# Nanobody variants against a Spo0A C-terminal domain-containing protein

The target was a bacterial sporulation initiation factor Spo0A C-terminal domain-containing protein.

Target sequence: MSERTAKDAIKKIAKREGKSESEIRQEMEKAIMIGFLNKGTRNMWDNLFGVGKLPSPEEFITVLSMNVGKKKKWDKKAYF

Starting nanobody, numbered sequentially along the chain: QVQLVESGGGLVQPGGSLRLSCVASGFTFSSFSTRQMGWFRQAPGKEREGLSLISSSSGGITSYSDSVKGRFTISRDNAKNTVYLQMNSLKPEDTAVYYCVANLYVGGKSKMYWGQGTQVTVSS

Computed backbone of the complex, before any changes:
């Protein structure tokens, strides 16, 4: 999944939610920061993004889209 | 050149408080290239642990690890290009080297920069 495809996904989410792309990115950054600091998801986070890595919204969408069929317990949030 | 300089560490009794400061140079915390700043720590023989992050966006979204939530507060002063960590109700388990971090866009990619660290020792 390319960075361009991730940017298109952000545009589609923004349009669907009636929000700017900037608002969607901010919501995603908040979710990313929460996920990064959550000890309960530490191992999953490190496996998906690398140890100590804090992905951009685009990187986050890209990695998650590659793993959607494999991820059965990840909590889906509207802002992602 | 990006630099992060921590200060405010030291020796404190259990139950005490400390306030750490991190002065940034070579970039501006409020710039669009800055994504977050925050704090990590590492005790001897333990893995590095993320504690708190604060975003550069307006509103300053904060997040905390469960180990420090409710006891530590991250804040910023954009005019001084400085990030703080207020640490209350300190425990011996909080003894560690505390690092300031900055996550910046560099050449279209995110890169994490680290300060040199400041020692915090919680002991009676």

All structures were modelled, so every binding effect is a prediction rather than a measurement.

## 1. Thr34 to Asp, Arg35 to Val

The predicted effect of changing Thr34 to Asp and Arg35 to Val in CDR1 was an improvement over the starting binder. Position 34 made no lasting contact either way, while valine gave up a salt bridge to target Glu29 and hydrogen bonds to the target backbone. New hydrogen bonds from binder Ser55, Ser58 and Tyr105 may have compensated. This design became the incumbent.

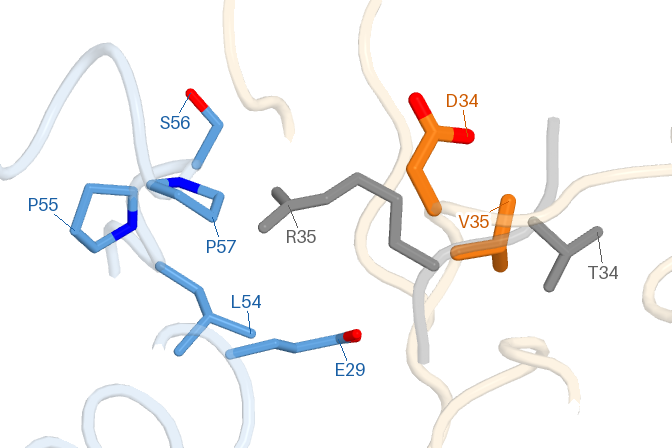
Arg35 to Val and Thr34 to Asp, with old side chains gray, new ones orange, and target residues including Glu29, Leu54 and Pro55 blue. Throughout, dashed lines are the polar contacts of just the one model drawn; the description keeps to bonds found in a majority of the models.

## 2. Val35 to Arg, Ile61 to Phe

Introduced together, Val35 to Arg and Ile61 to Phe in CDR2 improved the predicted affinity. The restored arginine only grazed target Glu29. Phe61 kept contact with target Lys30 and Met33 and exchanged Gln26 for Ile34, a largely nonpolar helical patch that plausibly suits an aromatic ring. Binder Ser63 and Ser110 also gained hydrogen bonds. Both changes were carried forward.

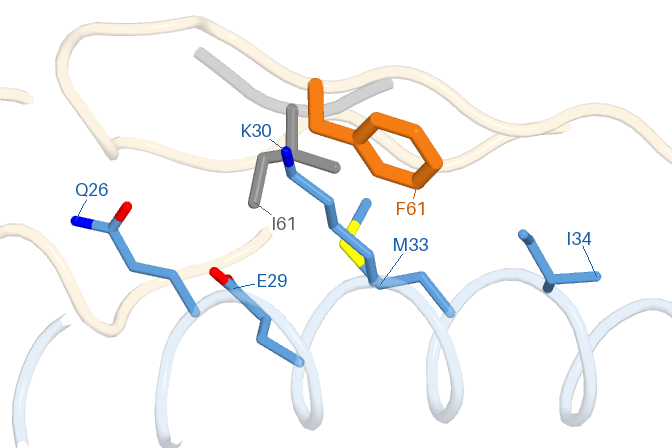
Ile61 to Phe, with target Gln26, Lys30, Met33 and Ile34.

## 3. Gln36 to Tyr, Phe61 to Trp

Pairing Gln36 to Tyr in CDR1 with Phe61 to Trp was computed to be highly unfavorable for binding. Gln36 had hydrogen-bonded to target Glu29 and rested against Met33 and Leu54. The larger rings may not have fitted, but the complex could not be modelled reliably. The incumbent stood.

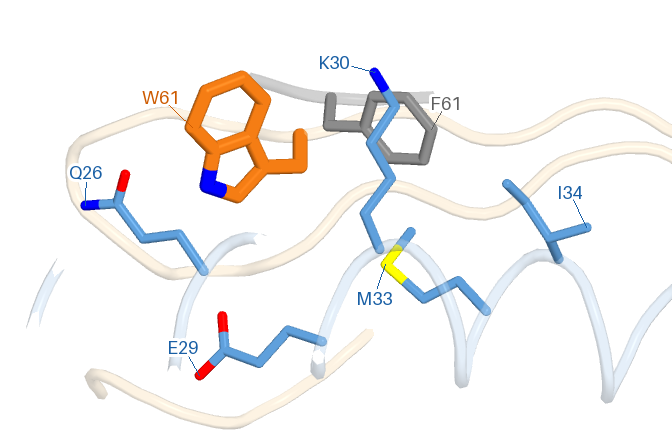
Phe61 to Trp, with target Lys30, Met33 and Ile34.

## 4. Phe61 to Tyr, Met112 to Tyr

The design with Phe61 to Tyr and, in CDR3, Met112 to Tyr was predicted to engage the target far less strongly than the incumbent, and was dropped. Tyr61 kept phenylalanine's partners, and Tyr112 met target Lys53 and Leu54 where methionine had made only glancing contacts. Binder Ser63 lost target Ile34, but the contacts did not explain so large a decline.

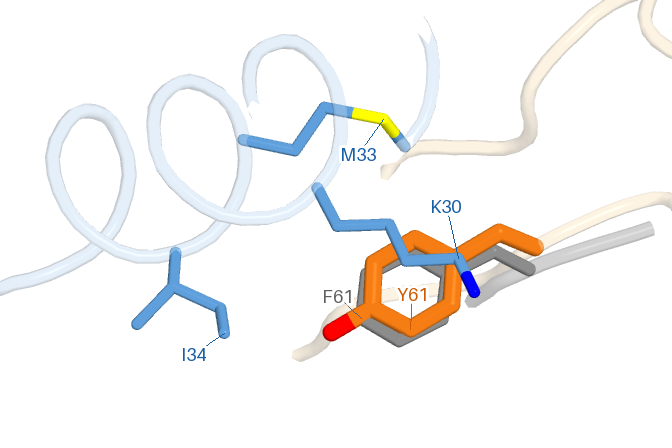
Phe61 to Tyr, with target Lys30, Met33 and Ile34.

## 5. Leu53 to Asn, Phe61 to Tyr

The effect of Leu53 to Asn and Phe61 to Tyr, both in CDR2, was a large reduction in predicted binding. Binder Leu53 had nestled among target Met33, Phe36, Leu37 and Leu54. A polar amide probably suits this hydrophobic cluster poorly, although no dependable binding geometry emerged to confirm it. Neither change was kept.

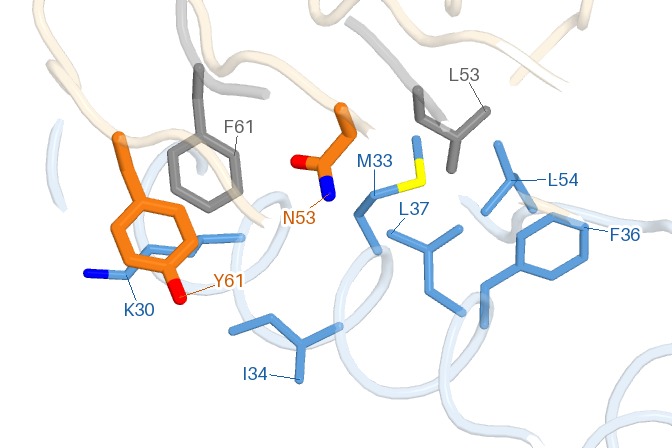
Leu53 to Asn and Phe61 to Tyr, with target Met33, Ile34, Phe36 and Leu37.

## 6. Asn103 to Trp, Ser110 to Tyr

Introduced into CDR3, Asn103 to Trp and Ser110 to Tyr compromised the modelled affinity. Both original residues had hydrogen-bonded to the backbone of target Leu54, and serine also to Glu59. Trp103 instead lay against target Phe36 and Leu54, and Tyr110 along Leu54, Pro55 and Ser56. This packing apparently could not replace the polar bonds, and the incumbent remained.

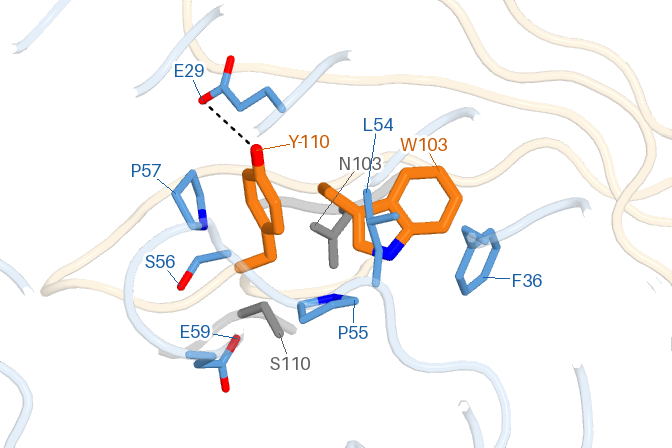
Ser110 to Tyr and Asn103 to Trp, with target Phe36, Leu54 and Glu59.

## 7. Gln36 to Phe, Ile54 to Val

Changing binder Gln36 to Phe and Ile54 to Val was predicted to be strongly unfavorable, and neither was retained. Ile54, in CDR2, had only brushed target Met33, so the likelier cause was replacing glutamine with a bulky ring unable to hydrogen-bond to target Glu29. The binder's placement was too uncertain to check this.

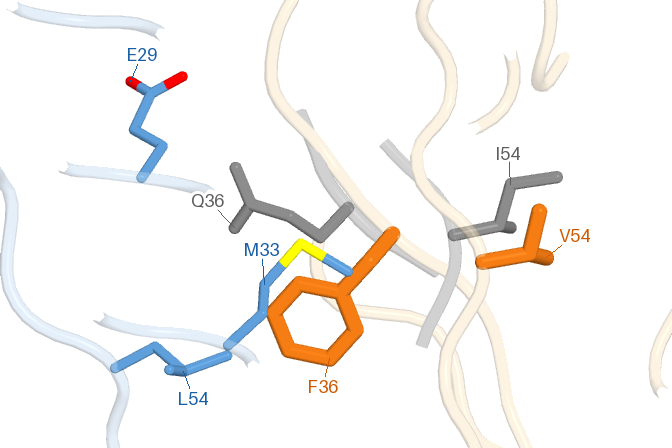
Gln36 to Phe and Ile54 to Val, with target Glu29, Met33 and Leu54.

## 8. Ser55 to Tyr, Tyr105 to Met

With Ser55 to Tyr in CDR2 and Tyr105 to Met in CDR3, the binder was expected to engage far less strongly than the incumbent. Tyr55 touched target Gln26, Glu29 and Met33 but lacked serine's hydrogen bond to Glu29, and may have crowded the helix. Met105 lost tyrosine's hold on target Pro55 and Ser56, and binder Ser110 lost its bond to target Leu54. The design was set aside.

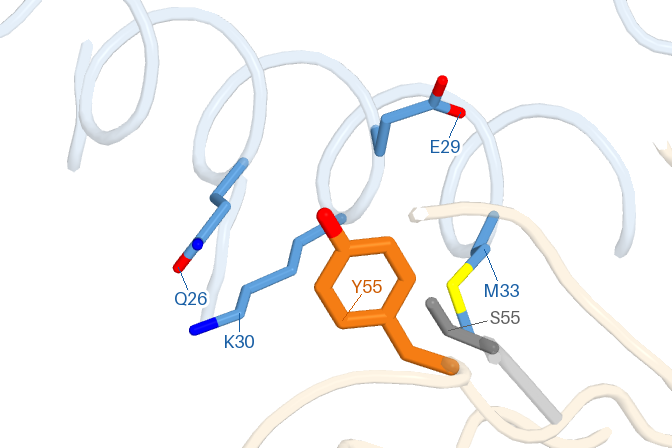
Ser55 to Tyr, with target Gln26, Glu29 and Met33.

## 9. Phe61 to Ile, Tyr105 to Leu

Judged against the incumbent, the computed effect of Phe61 to Ile and Tyr105 to Leu was a reduction in binding. Ile61 reached target Gln26 instead of Ile34, perhaps a poorer match for a nonpolar side chain. Leu105 made no persistent contact, and binder Ser110 lost hydrogen bonds. The pair was not adopted.

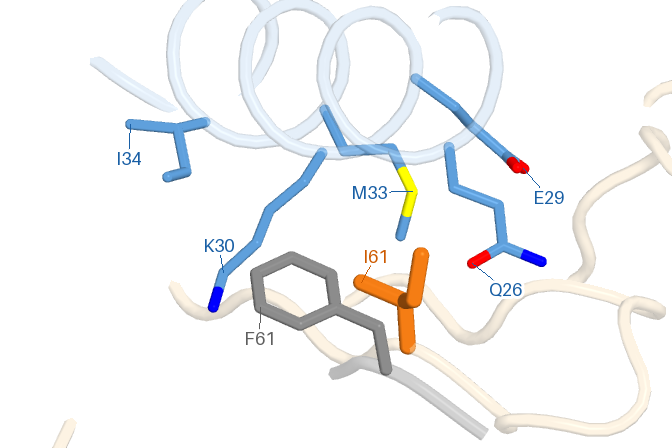
Phe61 to Ile, with target Gln26, Lys30, Met33 and Ile34.

## 10. Phe61 to Ile, Ser110 to Thr

Introduced into the binder, Phe61 to Ile and Ser110 to Thr lowered the predicted affinity. Ile61 again missed target Ile34. Thr110 kept the bond to the backbone of target Leu54 but bonded to Lys53 in place of Glu59. Either shift could have been responsible, and the incumbent stood.

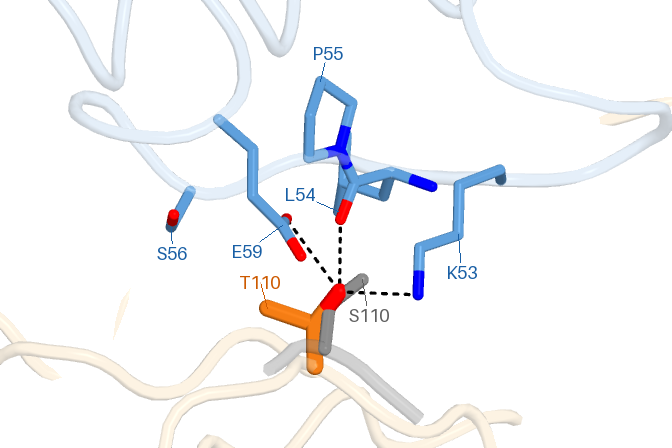
Ser110 to Thr, with target Lys53, Leu54 and Glu59.

## 11. Leu53 to Ile, Ser57 to Lys

The CDR2 changes Leu53 to Ile and Ser57 to Lys were modelled as unfavorable for binding. Ile53 kept leucine's hydrophobic partners, while Lys57 lost serine's marginal contact with target Glu29. Binder Gln36 and Ser55 stopped hydrogen-bonding to that glutamate and Tyr105 took it up, suggesting that the altered branching or added charge had shifted the fit. Both were discarded.

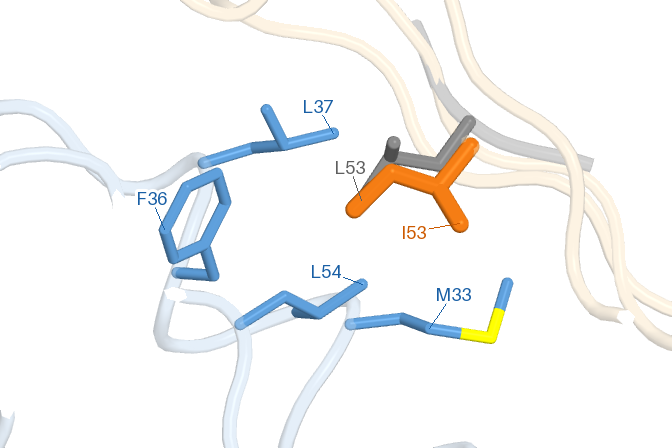
Leu53 to Ile, with target Met33, Phe36, Leu37 and Leu54.

## 12. Ile54 to Leu, Ser55 to Ile

The binder carrying Ile54 to Leu and Ser55 to Ile was predicted to engage much less strongly than the incumbent, which remained. No trustworthy arrangement of the complex was obtained. Like tyrosine before it, isoleucine at 55 may have been too bulky where serine had bonded to target Glu29 beside Met33.

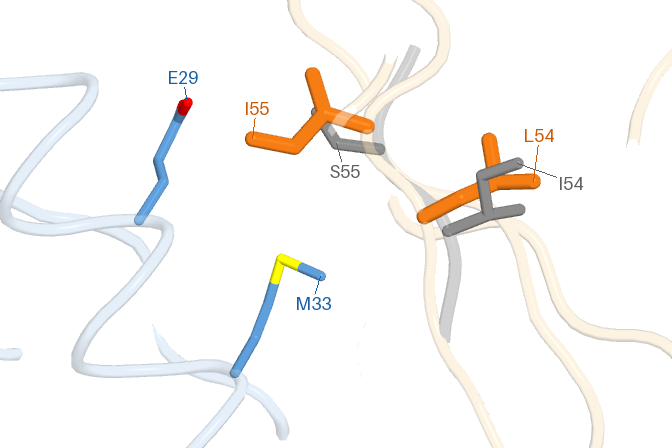
Ser55 to Ile and Ile54 to Leu, with target Glu29 and Met33.

## 13. Asp34 to Thr, Leu104 to Arg, Tyr105 to Leu

The combined effect of Asp34 to Thr in CDR1 with Leu104 to Arg and Tyr105 to Leu in CDR3 was an improvement in predicted binding. Positions 34 and 104 had no stable contact before or after, and Leu105 merely skimmed target Ser56, giving up tyrosine's bond to Pro55. Binder Arg35 regained its salt bridge to target Glu29 as the bonds from Gln36 and Ser55 lapsed. That bridge, perhaps aided by the binder's more positive charge, may explain the gain. This design became the incumbent.

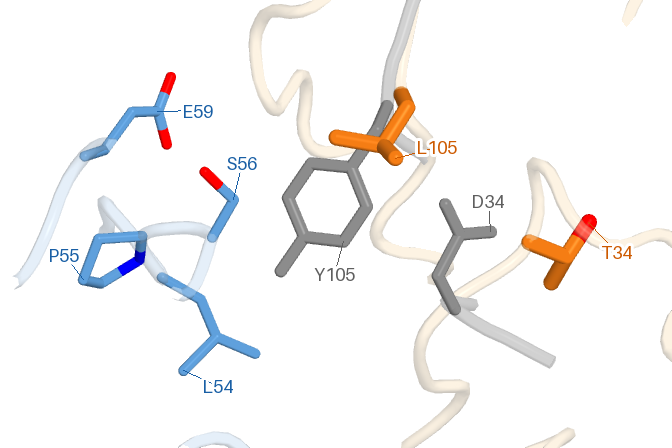
Tyr105 to Leu and Asp34 to Thr, with target Pro55, Ser56 and Glu59.

## 14. Phe61 to Leu, Met112 to Phe

Introduced together, Phe61 to Leu and Met112 to Phe severely compromised the computed affinity. Leu61 made only faint contact with the helix, and Phe112 met target Phe36 instead of Leu54. Binder Ser55 lost its packing against target Met33, and Ser63 its hydrogen bond there, suggesting a loosened grip on the helix. Neither change was kept.

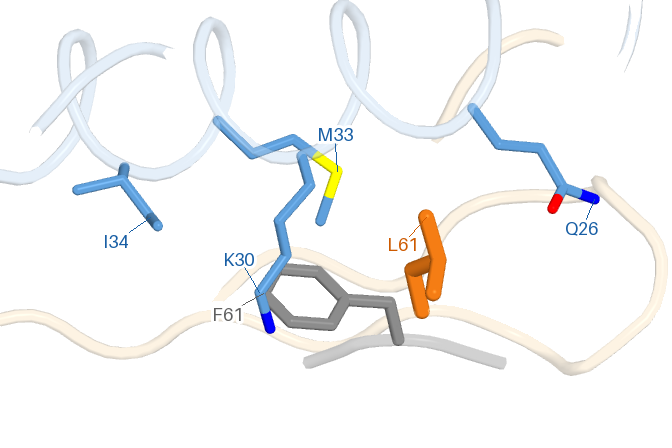
Phe61 to Leu, with target Gln26, Lys30, Met33 and Ile34.

## 15. Phe61 to Ile, Asn103 to His

Combining Phe61 to Ile with Asn103 to His was predicted to be very unfavorable for binding. His103 preserved asparagine's contacts with target Leu54, whereas Ile61 reached neither Met33 nor Ile34. Binder Ser55 and Ser63 again lost interactions with target Met33, pointing to weaker helix packing, though histidine may have contributed. The incumbent was retained.

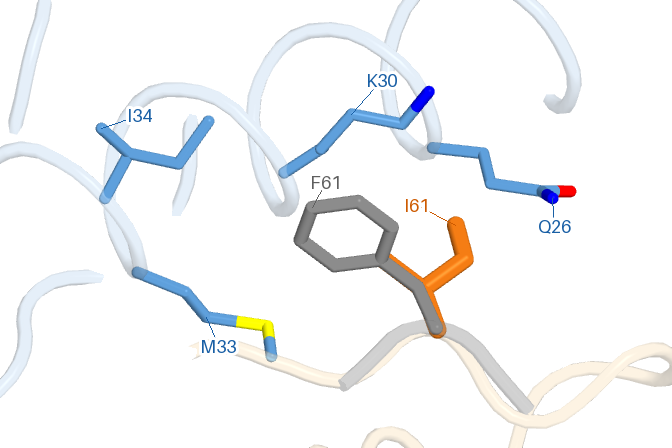
Phe61 to Ile, with target Gln26, Lys30, Met33 and Ile34.

## 16. Ser57 to Asn, Phe61 to Tyr, Ser110 to Glu

The design with Ser57 to Asn, Phe61 to Tyr and Ser110 to Glu was expected to engage less strongly than the incumbent, and was dropped. Asn57 scarcely reached target Gln26, and Tyr61 kept the ring's contacts, although binder Ser63 lost its bond to target Met33. Glu110 traded serine's hydrogen bonds for one to the backbone of target Ser56 and sat near Glu59, probably incurring charge repulsion.

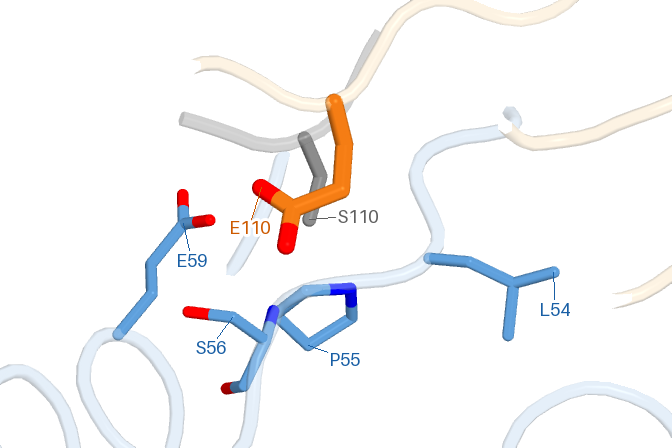
Ser110 to Glu, with target Leu54, Ser56 and Glu59.

## What the predictions favor

Design 13 was best overall, with predicted binding far better than that of the starting nanobody. Its net changes were Ile61 to Phe, Leu104 to Arg and Tyr105 to Leu.

Final sequence: QVQLVESGGGLVQPGGSLRLSCVASGFTFSSFSTRQMGWFRQAPGKEREGLSLISSSSGGFTSYSDSVKGRFTISRDNAKNTVYLQMNSLKPEDTAVYYCVANRLVGGKSKMYWGQGTQVTVSS

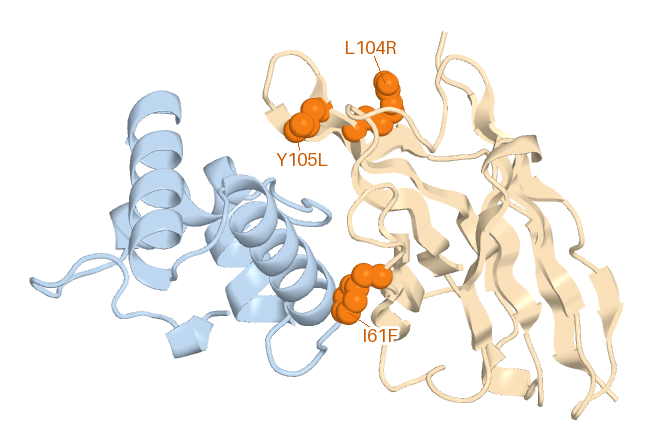
The final complex, with the target pale blue, the binder pale orange and side chains differing from the start as orange spheres.

Because changes always came in combination, preferences at single positions remain inferences. The predictions favor hydrophobic packing around target Met33: binder Phe61 against Lys30, Met33 and Ile34, binder Leu53 against Met33, Leu37 and Leu54, and framework Phe40 against target Phe36. Binder Gln36, Ser55, Ser63 and Met112 line this core. Around it, they favor compact hydrogen-bonding residues, with Asn103 and Ser110 holding the backbone of target Leu54 and the serine also holding Glu59. Salt bridges link binder Arg35 to target Glu29 and binder Glu49 to target Lys39.

The predictions disfavor designs that replace binder Phe61, even with another aromatic residue, or that put Asn or Ile at 53, bulk at 55, rings at 36, 103, 110 or 112, or a negative charge at 110.